Minibinder design against a Bdellovibrio helicase

Target sequence: MKRSNELLPFTSDGCSMSPNGTPKEPEAFLQCCVRHDYHYWQGGTVEQKAGADEELRSCISNASDKKTGDLYWVGVRVGGGPEFKTPFRWGYGWRQHRGYDALSADEEEQVFTKTKDIDWDGIYRSLKK

Starting binder: SEEELEEMIVYFLKHMPDKLKDQGADKEKVKKILKVVIRGIKEVFGDKDEIKSAIKKVEKYIN

Backbone model:
Amino acid sequence: MKRSNELLPFTSDGCSMSPNGTPKEPEAFLQCCVRHDYHYWQGGTVEQKAGADEELRSCISNASDKKTGDLYWVGVRVGGGPEFKTPFRWGYGWRQHRGYDALSADEEEQVFTKTKDIDWDGIYRSLKK
Amino acid sequence: SEEELEEMIVYFLKHMPDKLKDQGADKEKVKKILKVVIRGIKEVFGDKDEIKSAIKKVEKYIN
């Protein structure tokens, strides 16, 4: 059966536009950003992006403080949209660009299958230097 | 504290151009993204002295 789009394996650069932490704790936000990248990799509707961005905001607020969470949120809220066509844009895991289209049943199945193959420990090892 | 916020904003903005270039953004795209991010920072945090100071420090660096 021919698929209309293809999901590439999950990759993460950590916090794509911003530091992975603070000067004192340079990896403090790494887990927050990798989880956010996971949502961006699979993409979806604009409401799902808003939810992913709020999750990042909350995660960083808990790792540091509310103002730092708000700062990172601003970055992804205004800079992470698919219109900039960056390698870290919303929906970056798909071979064909999707904008804010909802995932089809086939696309959701690809996310599920590829998620099982993620080497989380390998990703974190590669980002910690 | 207000000094910590200013430091964090400078740190955040200072690293953004290199991070964007490492991801393949050209100079024009870097400037466009920075402009919208700075506008967003002012809208969320207000146009306070520590925000103005942080932005000014970054502008000197980027030129």

All structures and outcomes described here are model predictions rather than experimental results.

Trial 1. K21R left the binder neither more nor less potent in the prediction. Neither lysine nor arginine at this helix 1 position made lasting contact with the target, and the positive charge was conserved. The starting binder remained the working design.

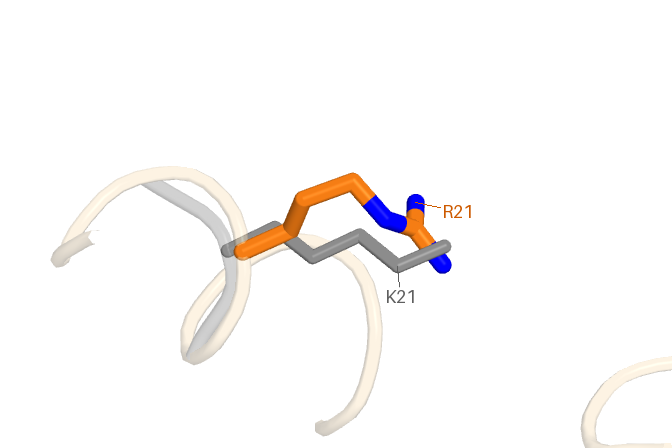
K21R, with no target residue near enough to draw; close-ups show the old side chain in gray, the new in orange and target residues in blue. Throughout, dashed lines are the polar contacts of just the one model drawn; the text goes by what most predictions agree on, which may be fewer bonds.

Trial 2. Introducing L5F, Y11E and K19R into helix 1 sharply lowered predicted affinity. Phe5 still lay against target Lys67, but Glu11 lost the tyrosine's packing on target Pro19, Thr22 and Pro23. Arg19 hydrogen-bonded to the backbone of target Ser16, whereas lysine had bonded to Cys15 and Ser18. Losing a ring beside the prolines was a plausible cause, though not isolated. The set was dropped.

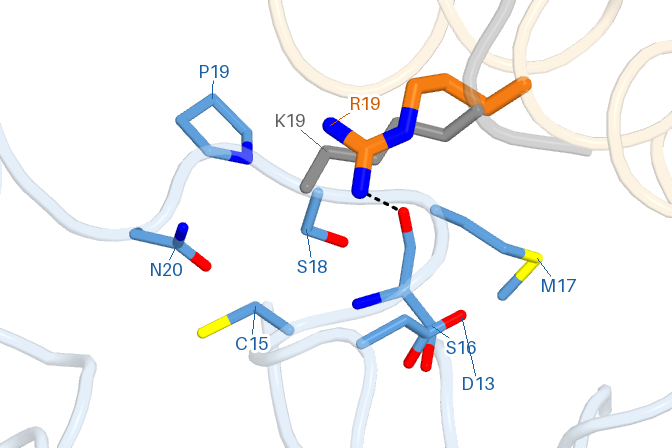
K19R with target Asp13 and the stretch from Cys15 to Asn20.

Trial 3. V44Q, in helix 2, was predicted to enhance binding. Valine had touched only target Val74; glutamine kept that contact and also reached Asp70. Its longer, polar side chain probably suited a surface where a hydrophobic residue adjoins an acidic one. This variant became the working design.

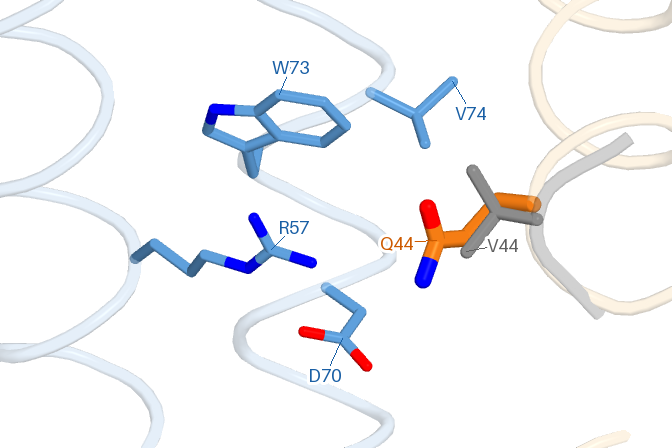
V44Q with target Arg57, Asp70, Trp73 and Val74.

Trial 4. L5T, F12V and K32I together were computed to be about equivalent to the working design. In helix 1, Thr5 still met target Lys67, and Val12 held target Leu71 and Tyr72 while exchanging Ser18 for Pro19. In helix 2, Ile32 only grazed target Phe84, against which lysine had rested. The smaller helix 1 side chains may have preserved enough packing, but none of the substitutions was kept.

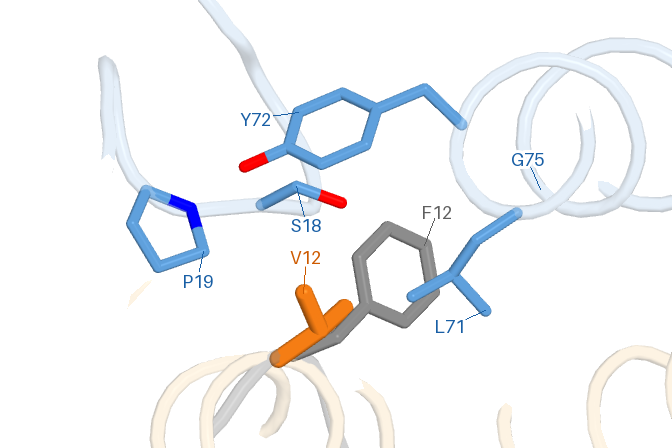
F12V with target Ser18, Pro19, Leu71, Tyr72 and Gly75.

Trial 5. Modelled binding worsened with M16L. Both side chains at this helix 1 position touched target Met17, but binder Leu20 lost its own contact with that residue. Branched leucine may have fitted less easily than flexible methionine and disturbed its neighbor. The binder kept Met16.

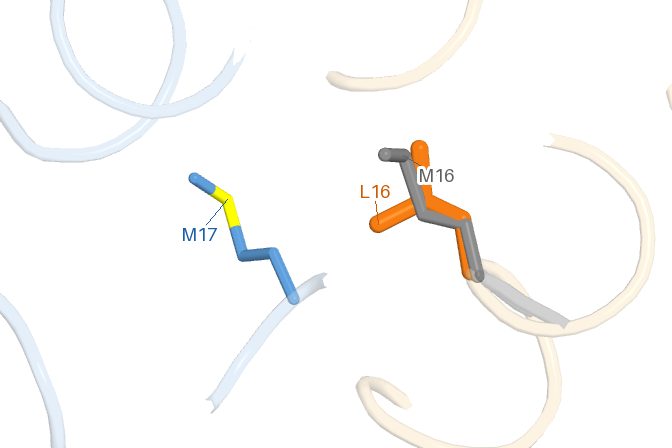
M16L with target Met17.

Trial 6. L5F, I33L and I62V made the binder more potent in the prediction. Phe5 stayed on target Lys67, position 33 in helix 2 switched from target Phe84 to Met17, and position 62 in helix 3 remained out of contact. Binder Met8 gained target Thr22, while binder His15 reached target Met17 and hydrogen-bonded to the Ser18 backbone as binder Lys19 lost its backbone bonds. The target loop may have settled more favorably, but no single substitution could be credited. All three entered the working design.

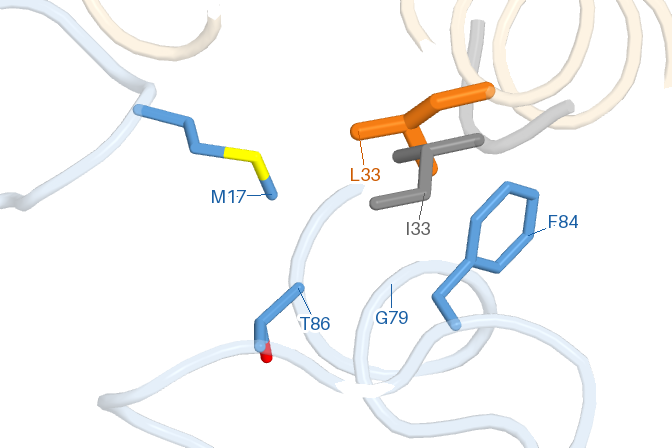
I33L with target Met17, Gly79, Phe84 and Thr86.

Trial 7. Introducing E2A left predicted affinity about the same. Neither residue at the start of helix 1 engaged the target, and binder Leu33 lost its contact with target Met17 at no evident cost. The substitution was not retained.

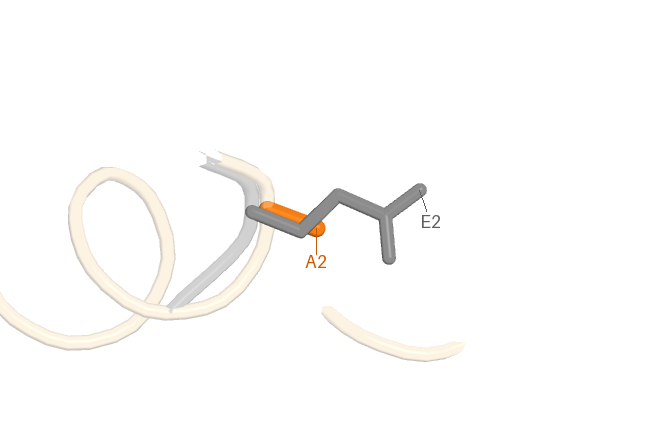
E2A, with no target residue near enough to draw.

Trial 8. E4R and Y11R in helix 1, with I41N and F45V in helix 2, were predicted to reduce binding greatly. The variant could not be placed reliably on the target, so its contacts were unknown. Glu4 had been free of the target, but Tyr11 had covered target Pro19, Thr22 and Pro23, Ile41 had touched Leu71, and Phe45 had met Asp70 and Leu71. Removing so much hydrophobic surface at once probably undermined the interface. The set was discarded.

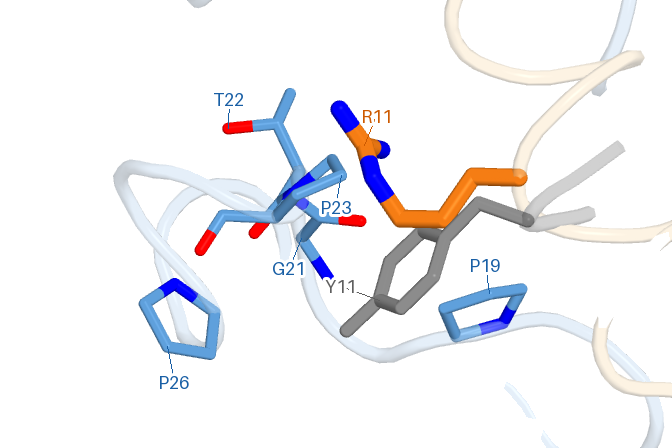
Y11R, with the variant laid onto the earlier design's pose, beside target Pro19, Gly21, Thr22, Pro23 and Pro26.

Trial 9. F45H, in helix 2, was computed to be worse than the working design. Histidine kept target Asp70 and reached Lys67 but lost Leu71, as did binder Ile9. New polar contacts, from binder Glu4 to target Lys24 and binder Gln44 to target Asp70, evidently did not compensate. The smaller, more polar ring was probably a poorer cover for leucine, and Phe45 stayed.

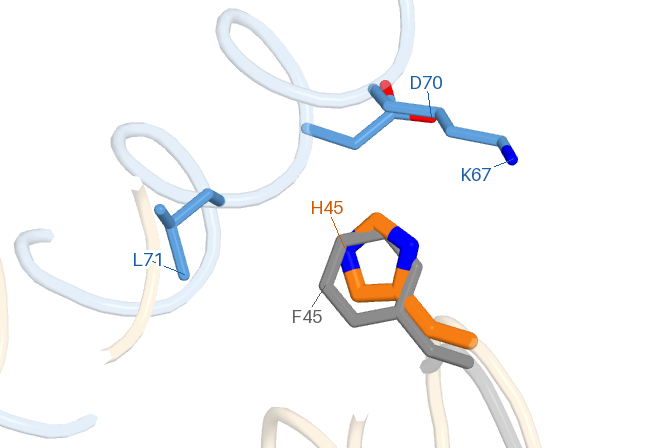
F45H with target Lys67, Asp70 and Leu71.

Trial 10. Predicted binding held with K32R. In this comparison, neither basic side chain at this helix 2 position engaged the target consistently, so the exchange probably altered little. The working design was unchanged.

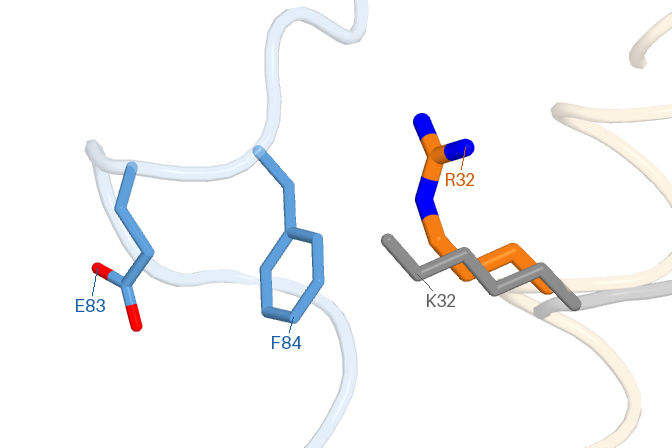
K32R with target Glu83 and Phe84.

Trial 11. M8H, in helix 1, rendered the binder less potent in the model. Methionine had spanned target Thr22, Thr68 and Tyr72, linking a loop to a helix, whereas histidine reached only Thr68. Despite contacts gained elsewhere, the rigid polar ring seemed a poor replacement for a flexible nonpolar chain. Met8 was retained.

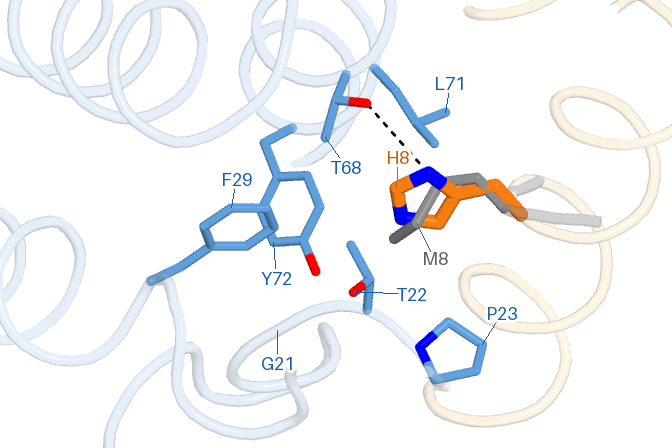
M8H with target Thr22, Pro23, Phe29, Thr68, Leu71 and Tyr72.

Trial 12. Introducing F12I, Q23L and Q44Y lowered predicted affinity. Ile12 exchanged target Ser18 for Pro19, Leu23 added target Asp13, Ser16 and Phe88 to Pro87, and Tyr44 added target Trp73 and a hydrogen bond to Arg57. Binder His15 lost target Met17 and Ser18, while binder Lys19 regained its backbone bonds. This reversal of the rearrangement in trial 6 may have mattered, but the contacts did not single out a cause. The set was dropped.

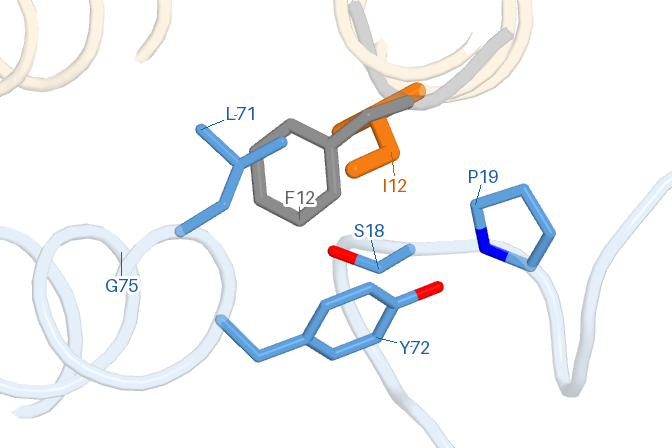
F12I with target Ser18, Pro19, Leu71, Tyr72 and Gly75.

Trial 13. Q23F, in helix 1, was predicted to make little difference to binding. Phenylalanine kept the glutamine's contact with target Pro87 and added Phe88. The extra aromatic packing brought no clear benefit, suggesting a peripheral site, and Gln23 stayed.

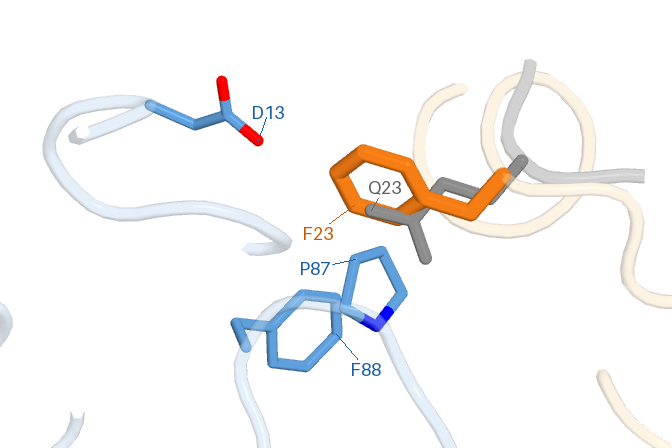
Q23F with target Asp13, Pro87 and Phe88.

Trial 14. E4L, K35R, V36L and K42R together were computed to be better than the working design. Position 4 in helix 1 and positions 35 and 42 in helix 2 had no persistent target contact before or after. Leu36 only brushed target Val78, which valine had packed against, and binder Leu20 gained target Phe88. These contacts did not explain the gain, although leucine generally favors helices more than valine does. All four were carried forward.

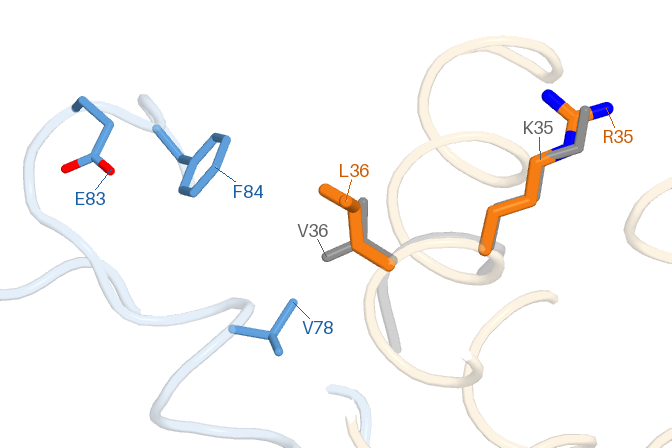
V36L and K35R with target Val78, Glu83 and Phe84.

Trial 15. Predicted binding improved with P17A. Neither residue engaged the target, but proline lacks the backbone NH that a helix uses for hydrogen bonding, so alanine may have steadied helix 1. Binder Phe12 gained target Pro19, while binder Leu20 lost target Phe88 and binder Gln23 lost a hydrogen bond to target Asp13. Ala17 joined the working design.

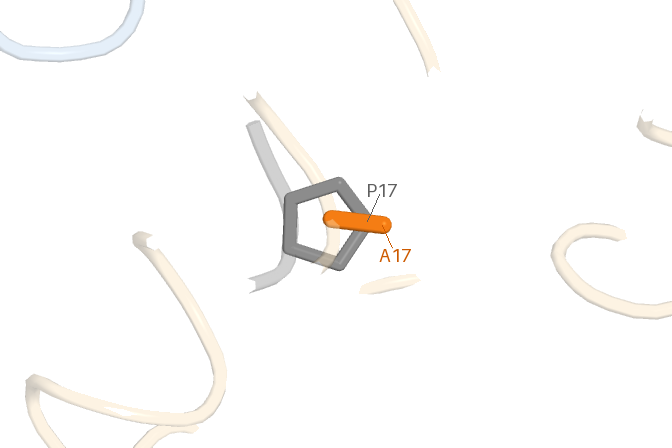
P17A, with no target residue near enough to draw.

Trial 16. Y11V, in helix 1, made the binder less potent in the prediction. Tyrosine had lain across target Pro19, Thr22 and Pro23, whereas valine scarcely reached Pro19, and binder Met8 also lost target Tyr72. Aromatic rings stack well on proline, which probably explained the loss and agreed with trials 2 and 8. Tyr11 stayed.

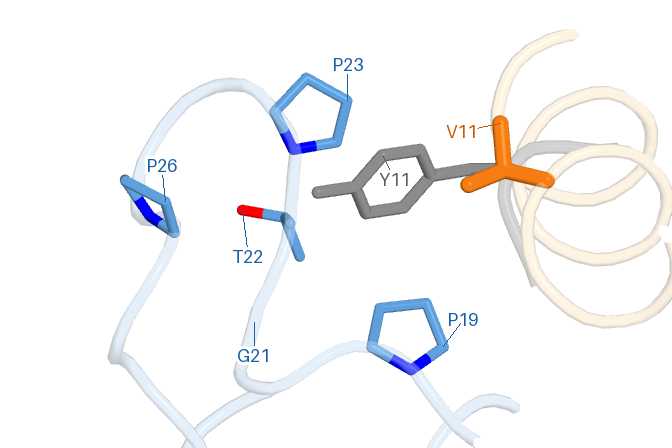
Y11V with target Pro19, Gly21, Thr22, Pro23 and Pro26.

Trial 17. Introducing D26S raised predicted affinity. Neither residue, in the loop between helices 1 and 2, made sustained contact with the target. The contacts offered no explanation, though an effect on loop shape or charge was possible. The substitution was kept.

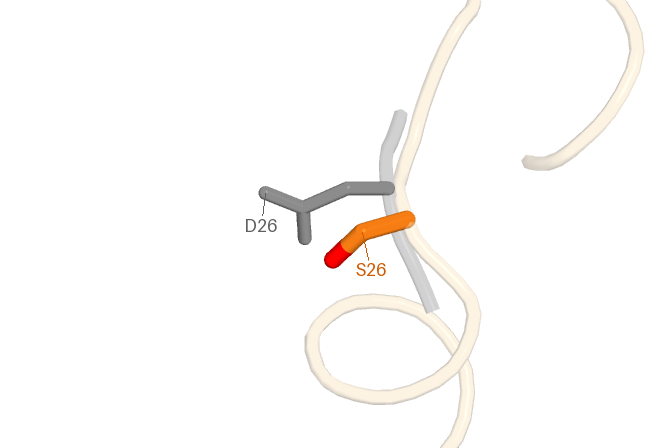
D26S, with no target residue near enough to draw.

That variant was the best overall, with a confidently modelled interface and far better predicted binding than the starting binder.

Final binder: SEELFEEMIVYFLKHMADKLKDQGASKEKVKKLLRLVIRGIREQFGDKDEIKSAIKKVEKYVN

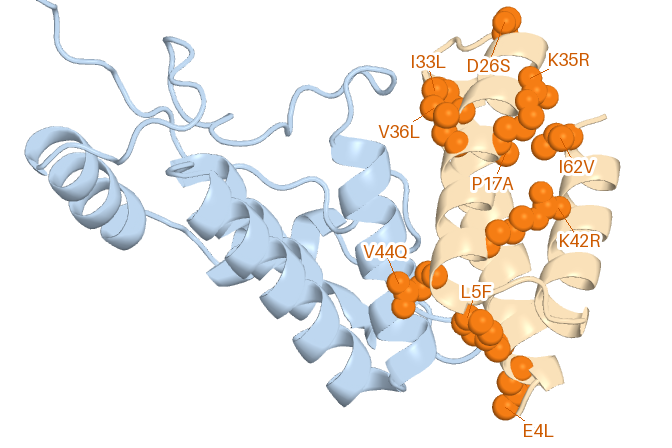
The final complex, with the target in pale blue, the binder in pale orange and side chains that differ from the start as orange spheres.

Against the target loop from Met17 to Pro23, the predictions favored binder helix 1 presenting an aromatic Tyr11 to the prolines and flexible methionines at positions 8 and 16, the first bridging to the target helix and the second meeting Met17. Binder His15 hydrogen-bonded to the loop's backbone, though it was never varied.

Against the target helix, they favored hydrophobic cover for Leu71, supplied by binder Phe5, Phe12, Ile41 and Phe45, with a long polar Gln44 beside target Asp70 and Val74. Positions 5 and 12 tolerated smaller residues in one combination. Binder Leu33 and Val37 lay on target Phe84, and binder Lys32 formed a salt bridge with target Glu83 in the final model, although earlier changes at position 32 had shown little effect. Away from the interface, Ala17 and Ser26 were preferred.

The predictions argued against a small side chain at binder position 11 and probably a charged one, histidine at 8 or 45, leucine at 16, and proline at 17. Added bulk near target Pro87 and Phe88 brought no predicted advantage.